# A nanobody against a RelE/ParE family toxin

The target was a type II toxin-antitoxin system RelE/ParE family toxin from Lachnospiraceae.

Target sequence: MFGGNAALATSLFARINAMQQASVIKDIVMMPTFHFHKLSGNMDGFFAIDVKTRRDLWRIIIQPLDENEEPYDPCNIDEIAGVVRIVEVKEVSKHYE

Starting nanobody, numbered sequentially rather than by an antibody scheme: EVQLVESGGGVVQPGGSLRLSCAASGFTFSKIGMSWVRQAPGKGPEWVSSINSNGDDTLYADSVKGRFTISRDNSKNTLYLQMNSLRPEDTALYYCARDFFGSKTSFRINLNDHSSQGTLVTVSS

Co-folded model of the target and the binder:
């Protein structure tokens, strides 16, 4: 249930809390241990953060939202990172390759 | 509206006990795992314990294993943390959270949201 260990649970809650304490999404983008990266294809406009490490394959999938709680279209993270104050966590799941 | 309301904190001496409660509303409590998290003054948050939706699988941080017990009563939409053999290093603001580990259910996070929720536990002589 909990991904099989306390270390994943600890890291997940640290990531969620860090997002709640961030001033803008740029703070999240700049955290090296999160491995924040853009998704492509049918997930365009979505981004992923590692729950703990790349090898664990657990990801937090997020979408930046504007002040009206709607997605950006187009979503250019370099242009909006300094002003985004709301994100939607779409899922927290294990991703294979 | 989702609400989680913590209670049961206070000041105790080392070796003492406290029982924390978390009253939940605004979601189907029995379908969601729950966790306790604590934050000591000037430190980052620390995960304490988790329990699955029906209460038969629990997990504890090494620092509290054997001293703390997580439980839930789904008929009362309430999560509990029994804290025994308390130490000064357990001093922190304790709060509960929904555990979305492995969830495909979305939720929103407001950045720079420094909520004052939680219940304060102070362990000192």
């Amino acid at each position: 249930m909990f991904g099989g260990n306390a270390a994943l649970a600890t890291s997940l809650f640290a990531r969620i809390n860090a997002m709640q304490q961030a001033s803008v999404i740029k703070d999240i983008v700049m955290m090296p241990t999160f491995h924040f990266h853009k998704l492509s294809g049918n997930m365009d406009g979505f981004f992923a953060i590692d729950v703990k490490t790349r090898r664990d394959l657990w990801r937090i999938i997020i979408q930046p939202l504007d002040e009206n709680e709607e997605p950006y279209d187009p979503c250019n993270i370099d242009e909006i990172a300094g002003v985004v104050r709301i994100v939607e966590v779409k899922e927290v799941s294990k991703h294979y390759e | 509206e989702v609400q989680l309301v913590e209670s049961g904190g206070g000041v105790v001496q080392p070796g003492g006990s406290l029982r924390l409660s978390c009253a939940a509303s605004g979601f189907t409590f029995s379908k969601i795992g729950m966790s306790w998290v604590r934050q000591a003054p000037g430190k980052g948050p620390e995960w304490v314990s988790s329990i699955n939706s029906n209460g038969d699988d629990t997990l504890y941080a090494d620092s509290v294993k054997g001293r703390f017990t997580i439980s839930r009563d789904n008929s009362k939409n309430t999560l509990y943390l029994q804290m025994n053999s308390l130490r000064p290093e357990d001093t922190a603001l304790y709060y509960c959270a929904r555990d979305f580990f492995g969830s495909k259910t979305s939720f929103r996070i407001n950045l720079n949201d420094h909520s004052s929720q939680g219940t304060l536990v102070t362990v000192s002589s």

Binding was never measured, and every structure and outcome here is a computational prediction.

## The CDR3 loop

G102W, in the nanobody's CDR3, weakened the modelled interaction relative to the starting design. The glycine had no stable target contact, and with tryptophan the complex could not be placed reliably. The loop may have needed glycine's flexibility or small size.

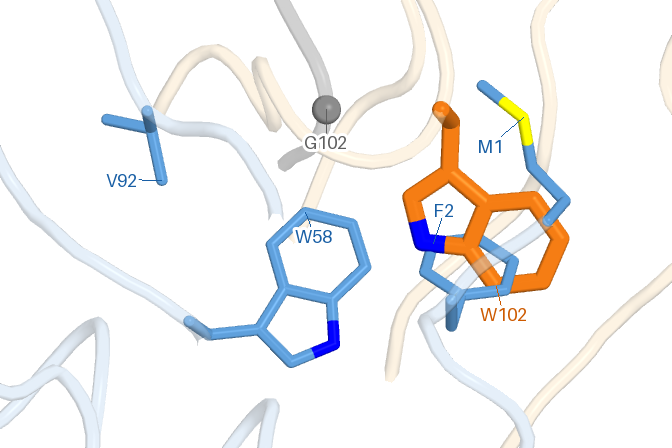
G102W overlaid on the earlier pose near target M1, F2, W58 and V92, with the old residue gray, the new one orange and the target blue. These views use one predicted model apiece and draw its polar contacts as dashes; the text follows the consensus of the predictions, so the two can differ.

D99R also underperformed in silico. The aspartate had only grazed target L12, yet the variant had no dependable pose. A long cationic side chain may have fitted poorly beside that hydrophobic helix face.

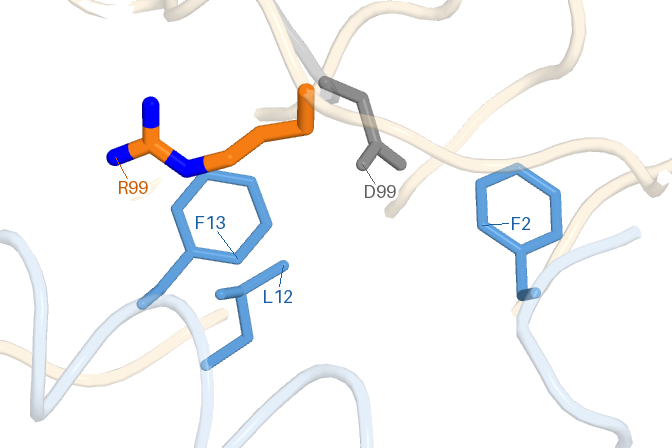
D99R overlaid on the earlier pose, with target F2, L12 and F13.

R108K was expected to enhance affinity and became the current lead. Like arginine, lysine lay against target L65, E69 and E88 and formed a salt bridge with E69. Binder F100 gained contact with target K90, but the unchanged partners at 108 did not explain the improvement.

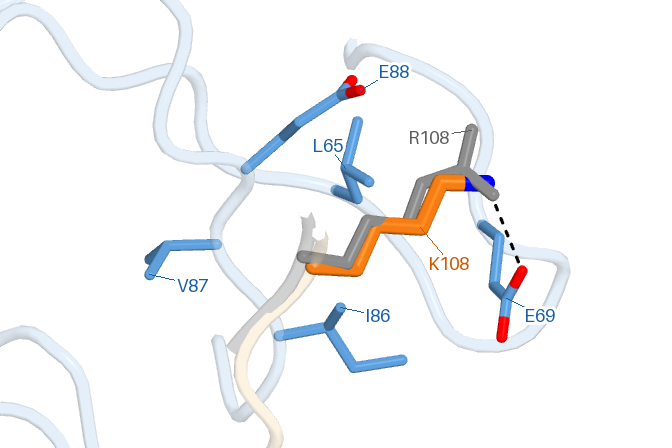
R108K beside target L65, E69 and E88.

## CDR2, CDR3 and the target's N-terminus

S50I, at the start of CDR2, made the modelled interaction weaker. Serine had touched target F2, whereas isoleucine met F13 on the helix, and binder F107 picked up target V89. These hydrophobic contacts looked reasonable, leaving the cause unclear.

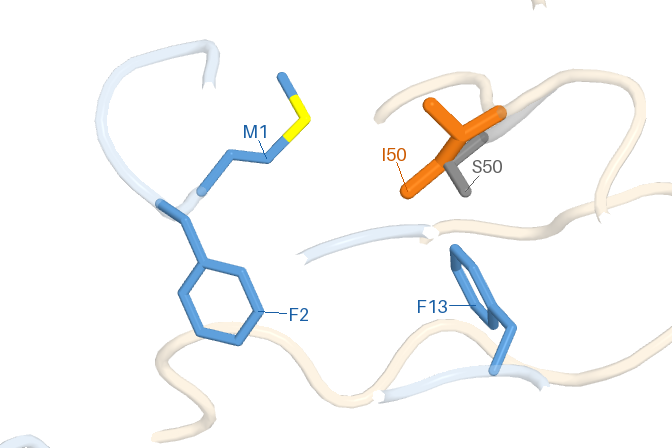
S50I with target M1, F2 and F13.

N52Q+I109L+L111S performed about as well as the current lead in silico and was not kept. Binder residue 52 traded target F2 for M1. The pose shifted, and L109 took over the site L111 had occupied on target V24, I25 and I28, along with its backbone hydrogen bond to R85. S111 merely brushed target Q20, so one leucine apparently compensated for losing the other.

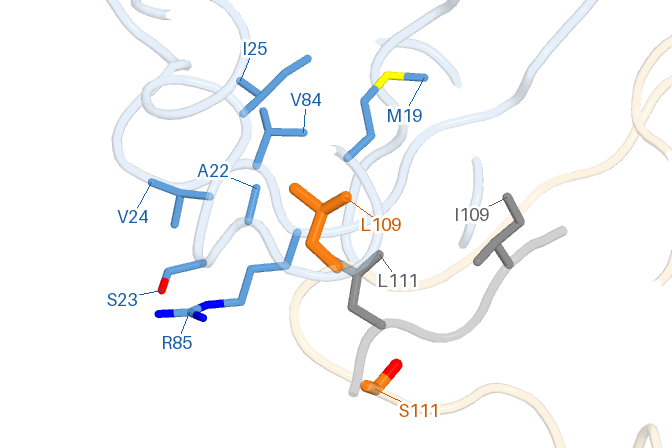
I109L and L111S near target V24, I25 and R85, with the old binder overlaid on the new pose.

D57N+F100T+K108Y was expected to reduce affinity sharply, and no trustworthy pose emerged. Binder D57 had hydrogen-bonded to the backbone of target F2, F100 had covered target V89 through V92, and K108 had paired with target E69. Losing the aromatic ring or either charge could have contributed.

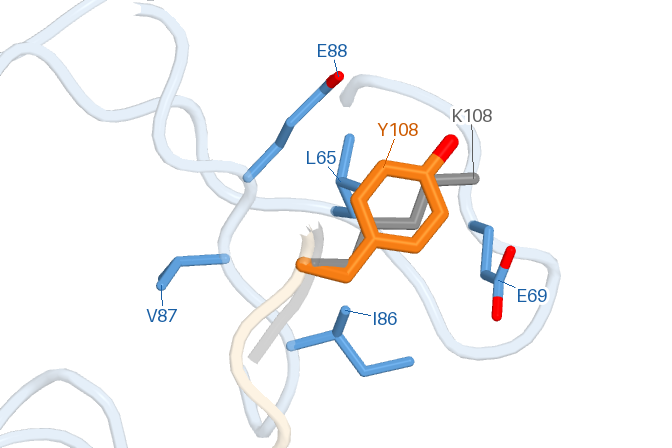
K108Y beside target L65, E69 and E88.

N52E left predicted affinity essentially unchanged and was set aside. Asparagine had rested on target F2, while glutamate found no lasting partner, suggesting that this CDR2 contact mattered little.

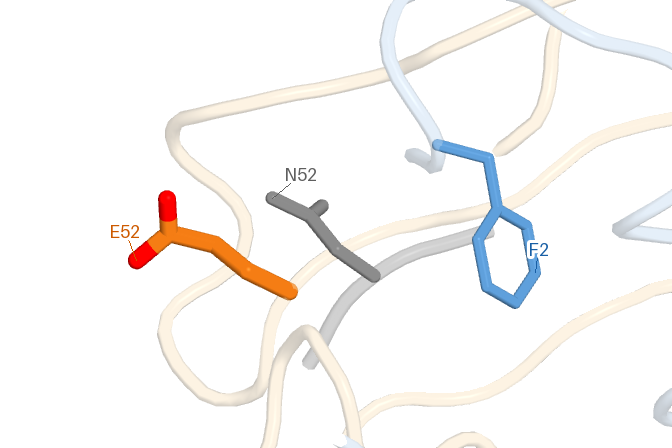
N52E near target F2.

## Along the target's edge strand

With F101I+F107H+N112S, the modelled interaction got weaker and the pose became uncertain. Binder F101 had nestled among target F2, L8 and L12, while F107 had made a backbone hydrogen bond to target V89, and N112 had done likewise with Q20 and A22. Poorer hydrophobic packing was plausible, although no single replacement could be blamed.

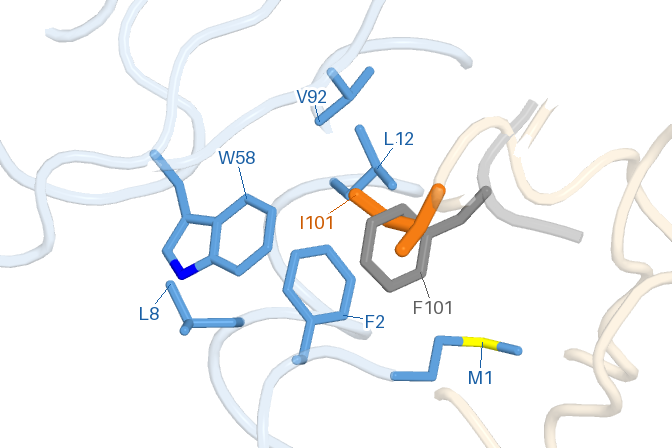
F101I among target F2, L8, L12 and W58.

I109K underperformed badly in silico. Isoleucine had lain against target Q20 and V89 while its backbone paired with V87, and the lysine variant could not be positioned reliably. Burying a charge between the target's helix and strand was probably costly.

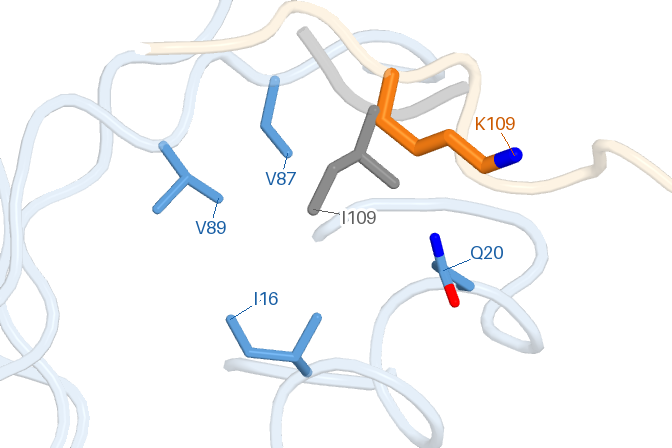
I109K with target I16, Q20, V87 and V89.

S106T+I109L+N112D made the modelled interaction much stronger and became the current lead. T106 kept serine's hydrogen bond to target E88. L109 retained the backbone pairing and Q20 contact, but exchanged packing on target V89 for I16, M19 and V87. D112 preserved its backbone bonds and added a salt bridge to target R85. Binder S35, P45 and W47 also gained contacts on the target helix. Better hydrophobic fit and charge pairing may both have helped, but their shares could not be separated.

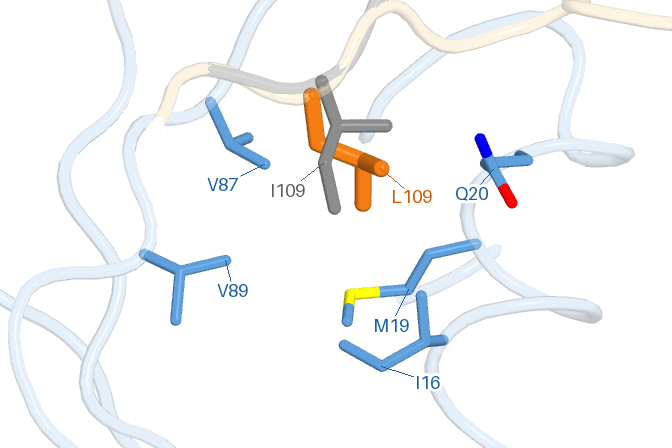
I109L among target I16, M19, Q20, V87 and V89.

## The helix face and neighbouring loop

L59S+D99W+N110Y was expected to reduce affinity greatly and gave no credible pose. Binder L59 had touched target M1, D99 had met F13, and N110 had skimmed Q20, R85 and I86. The bulky aromatics may have crowded the interface or distorted CDR3.

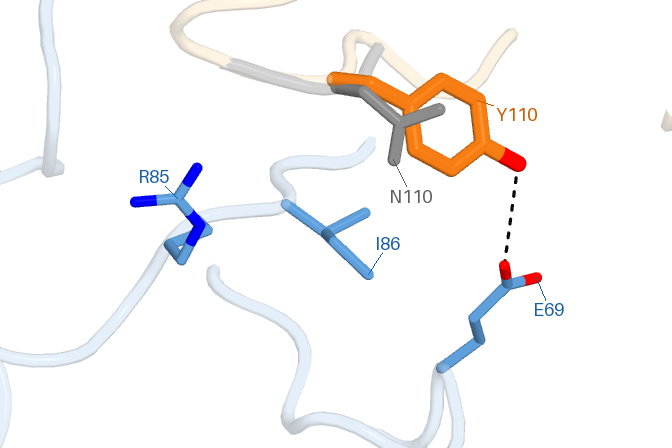
N110Y near target E69, R85 and I86.

S35I+F101L+L111Q underperformed the current lead in silico, with a shifted pose. Binder residue 35 still touched target F13, but L101 lost target M1, L12 and W58. Q111 left the hydrophobic patch around target V24, I25 and I28, swapping its backbone bond from R85 to Q20. Thinner packing at both sites probably contributed.

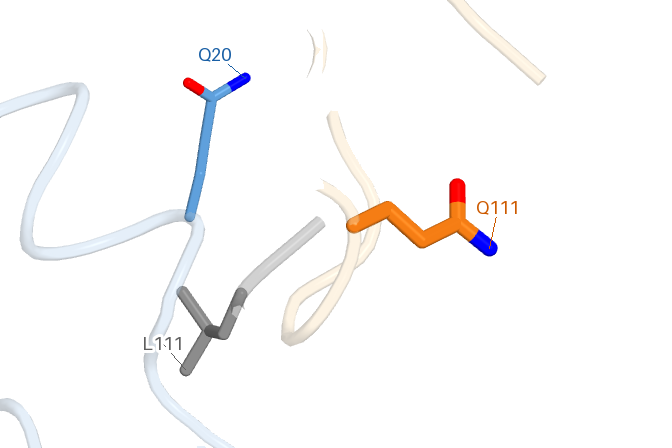
L111Q beside target Q20, with the old binder overlaid on the new pose.

D113S weakened the modelled interaction severely. Its backbone hydrogen bond to target Q20 survived, but binder S35 and P45 lost target F13 and A14, and W47 lost its hydrogen bond to T10. The local contact did not explain the drop; perhaps aspartate supported a loop shape that seated the framework.

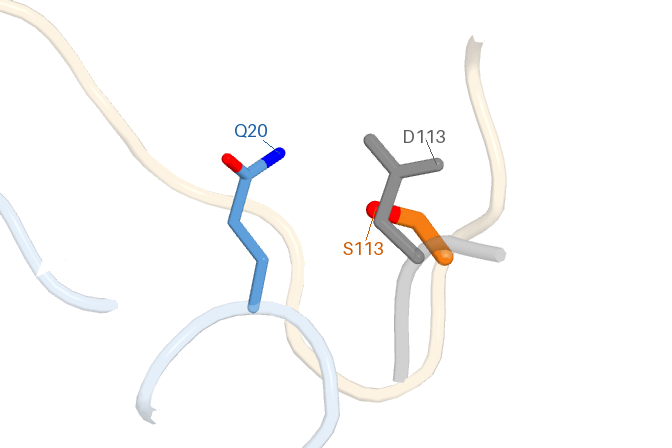
D113S beside target Q20.

## The start of CDR3

F100P outperformed the current lead in silico and took its place. Phenylalanine had stretched along target V89 through V92, whereas proline kept V89 and V92, released K90 and E91, and reached I16. Although binder L111 lost target M19, the compact ring may have suited this nonpolar spot and stiffened the loop.

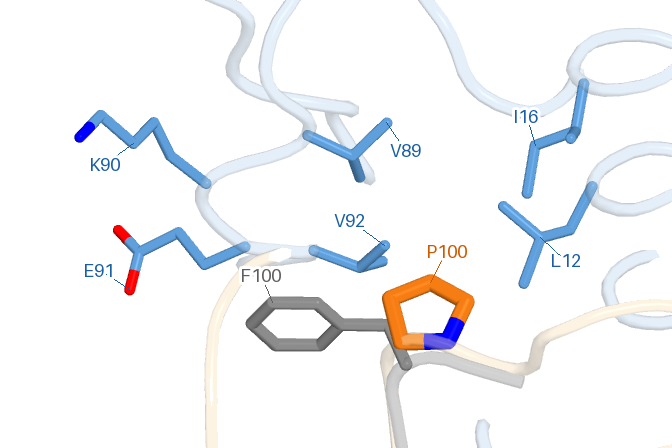
F100P with target I16 and V89 through V92.

R98H+D99Y+F101L was expected to reduce affinity substantially. Binder residue 98 remained marginal, and Y99 added target M1 and L12 to its F13 contact. However, L101 lost target L12 and W58, and binder W47 lost its hydrogen bond to T10. The tyrosine may have intruded where F101 had fitted.

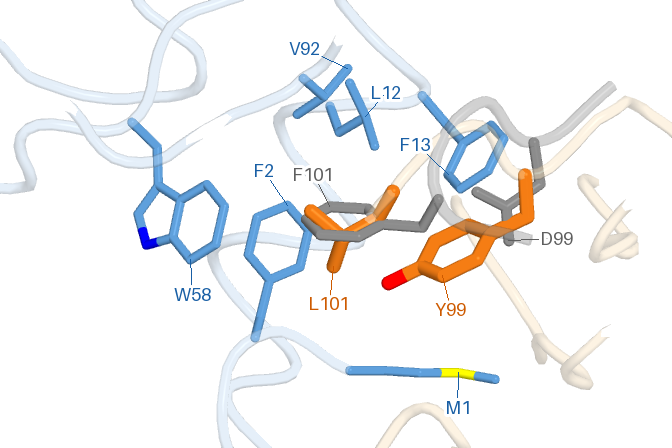
F101L and D99Y near target M1, F2, L12, F13 and W58.

For R98L+F101Q+L109V, the modelled interaction got far weaker. L98 made no persistent contact where arginine had grazed the helix. Q101 hydrogen-bonded to the backbone of target M1 and F2 but lost L12 and V92, while the shorter V109 no longer reached target I16 or M19. Framework contacts also rearranged. The new polar bonds apparently could not repay the lost packing.

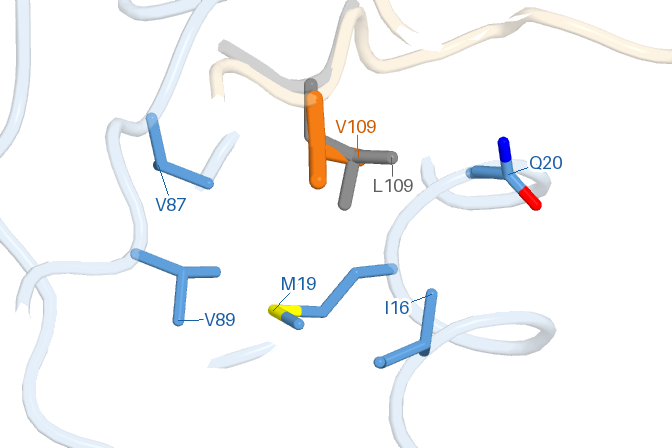
L109V with target I16, M19, Q20 and V87.

## The whole interface

The best design carried F100P+S106T+R108K+I109L+N112D. It far outperformed the start in silico, and its interface was predicted with confidence.

Final sequence: EVQLVESGGGVVQPGGSLRLSCAASGFTFSKIGMSWVRQAPGKGPEWVSSINSNGDDTLYADSVKGRFTISRDNSKNTLYLQMNSLRPEDTALYYCARDPFGSKTTFKLNLDDHSSQGTLVTVSS

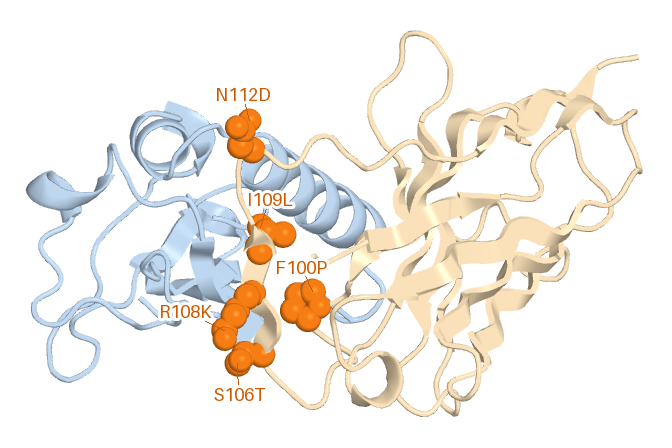
The final complex, with the target pale blue, the binder pale orange and side chains that differ from the start as orange spheres.

The predictions favored a CDR3 whose backbone paired with target V89, V87 and R85 through binder residues 107, 109 and 111, and with target Q20 and A22 through 112 and 113. Hydrophobic side chains filled in around it: proline at 100 between helix and strand, phenylalanine at 101 against target F2, L12 and W58, leucine at 109 on I16 and M19, and leucine at 111 on V24, I25 and I28. Binder V37 and W47 covered target F13.

Among polar positions, the preferred design paired binder K108 with target E69, D112 with R85, and a hydroxyl at 106 with E88, while retaining D113. The predictions disfavored a lysine at 109, serine at 113, isoleucine at 50, and bulk at 99 or 102. Every variant replacing F101 also fell behind, though always alongside other replacements.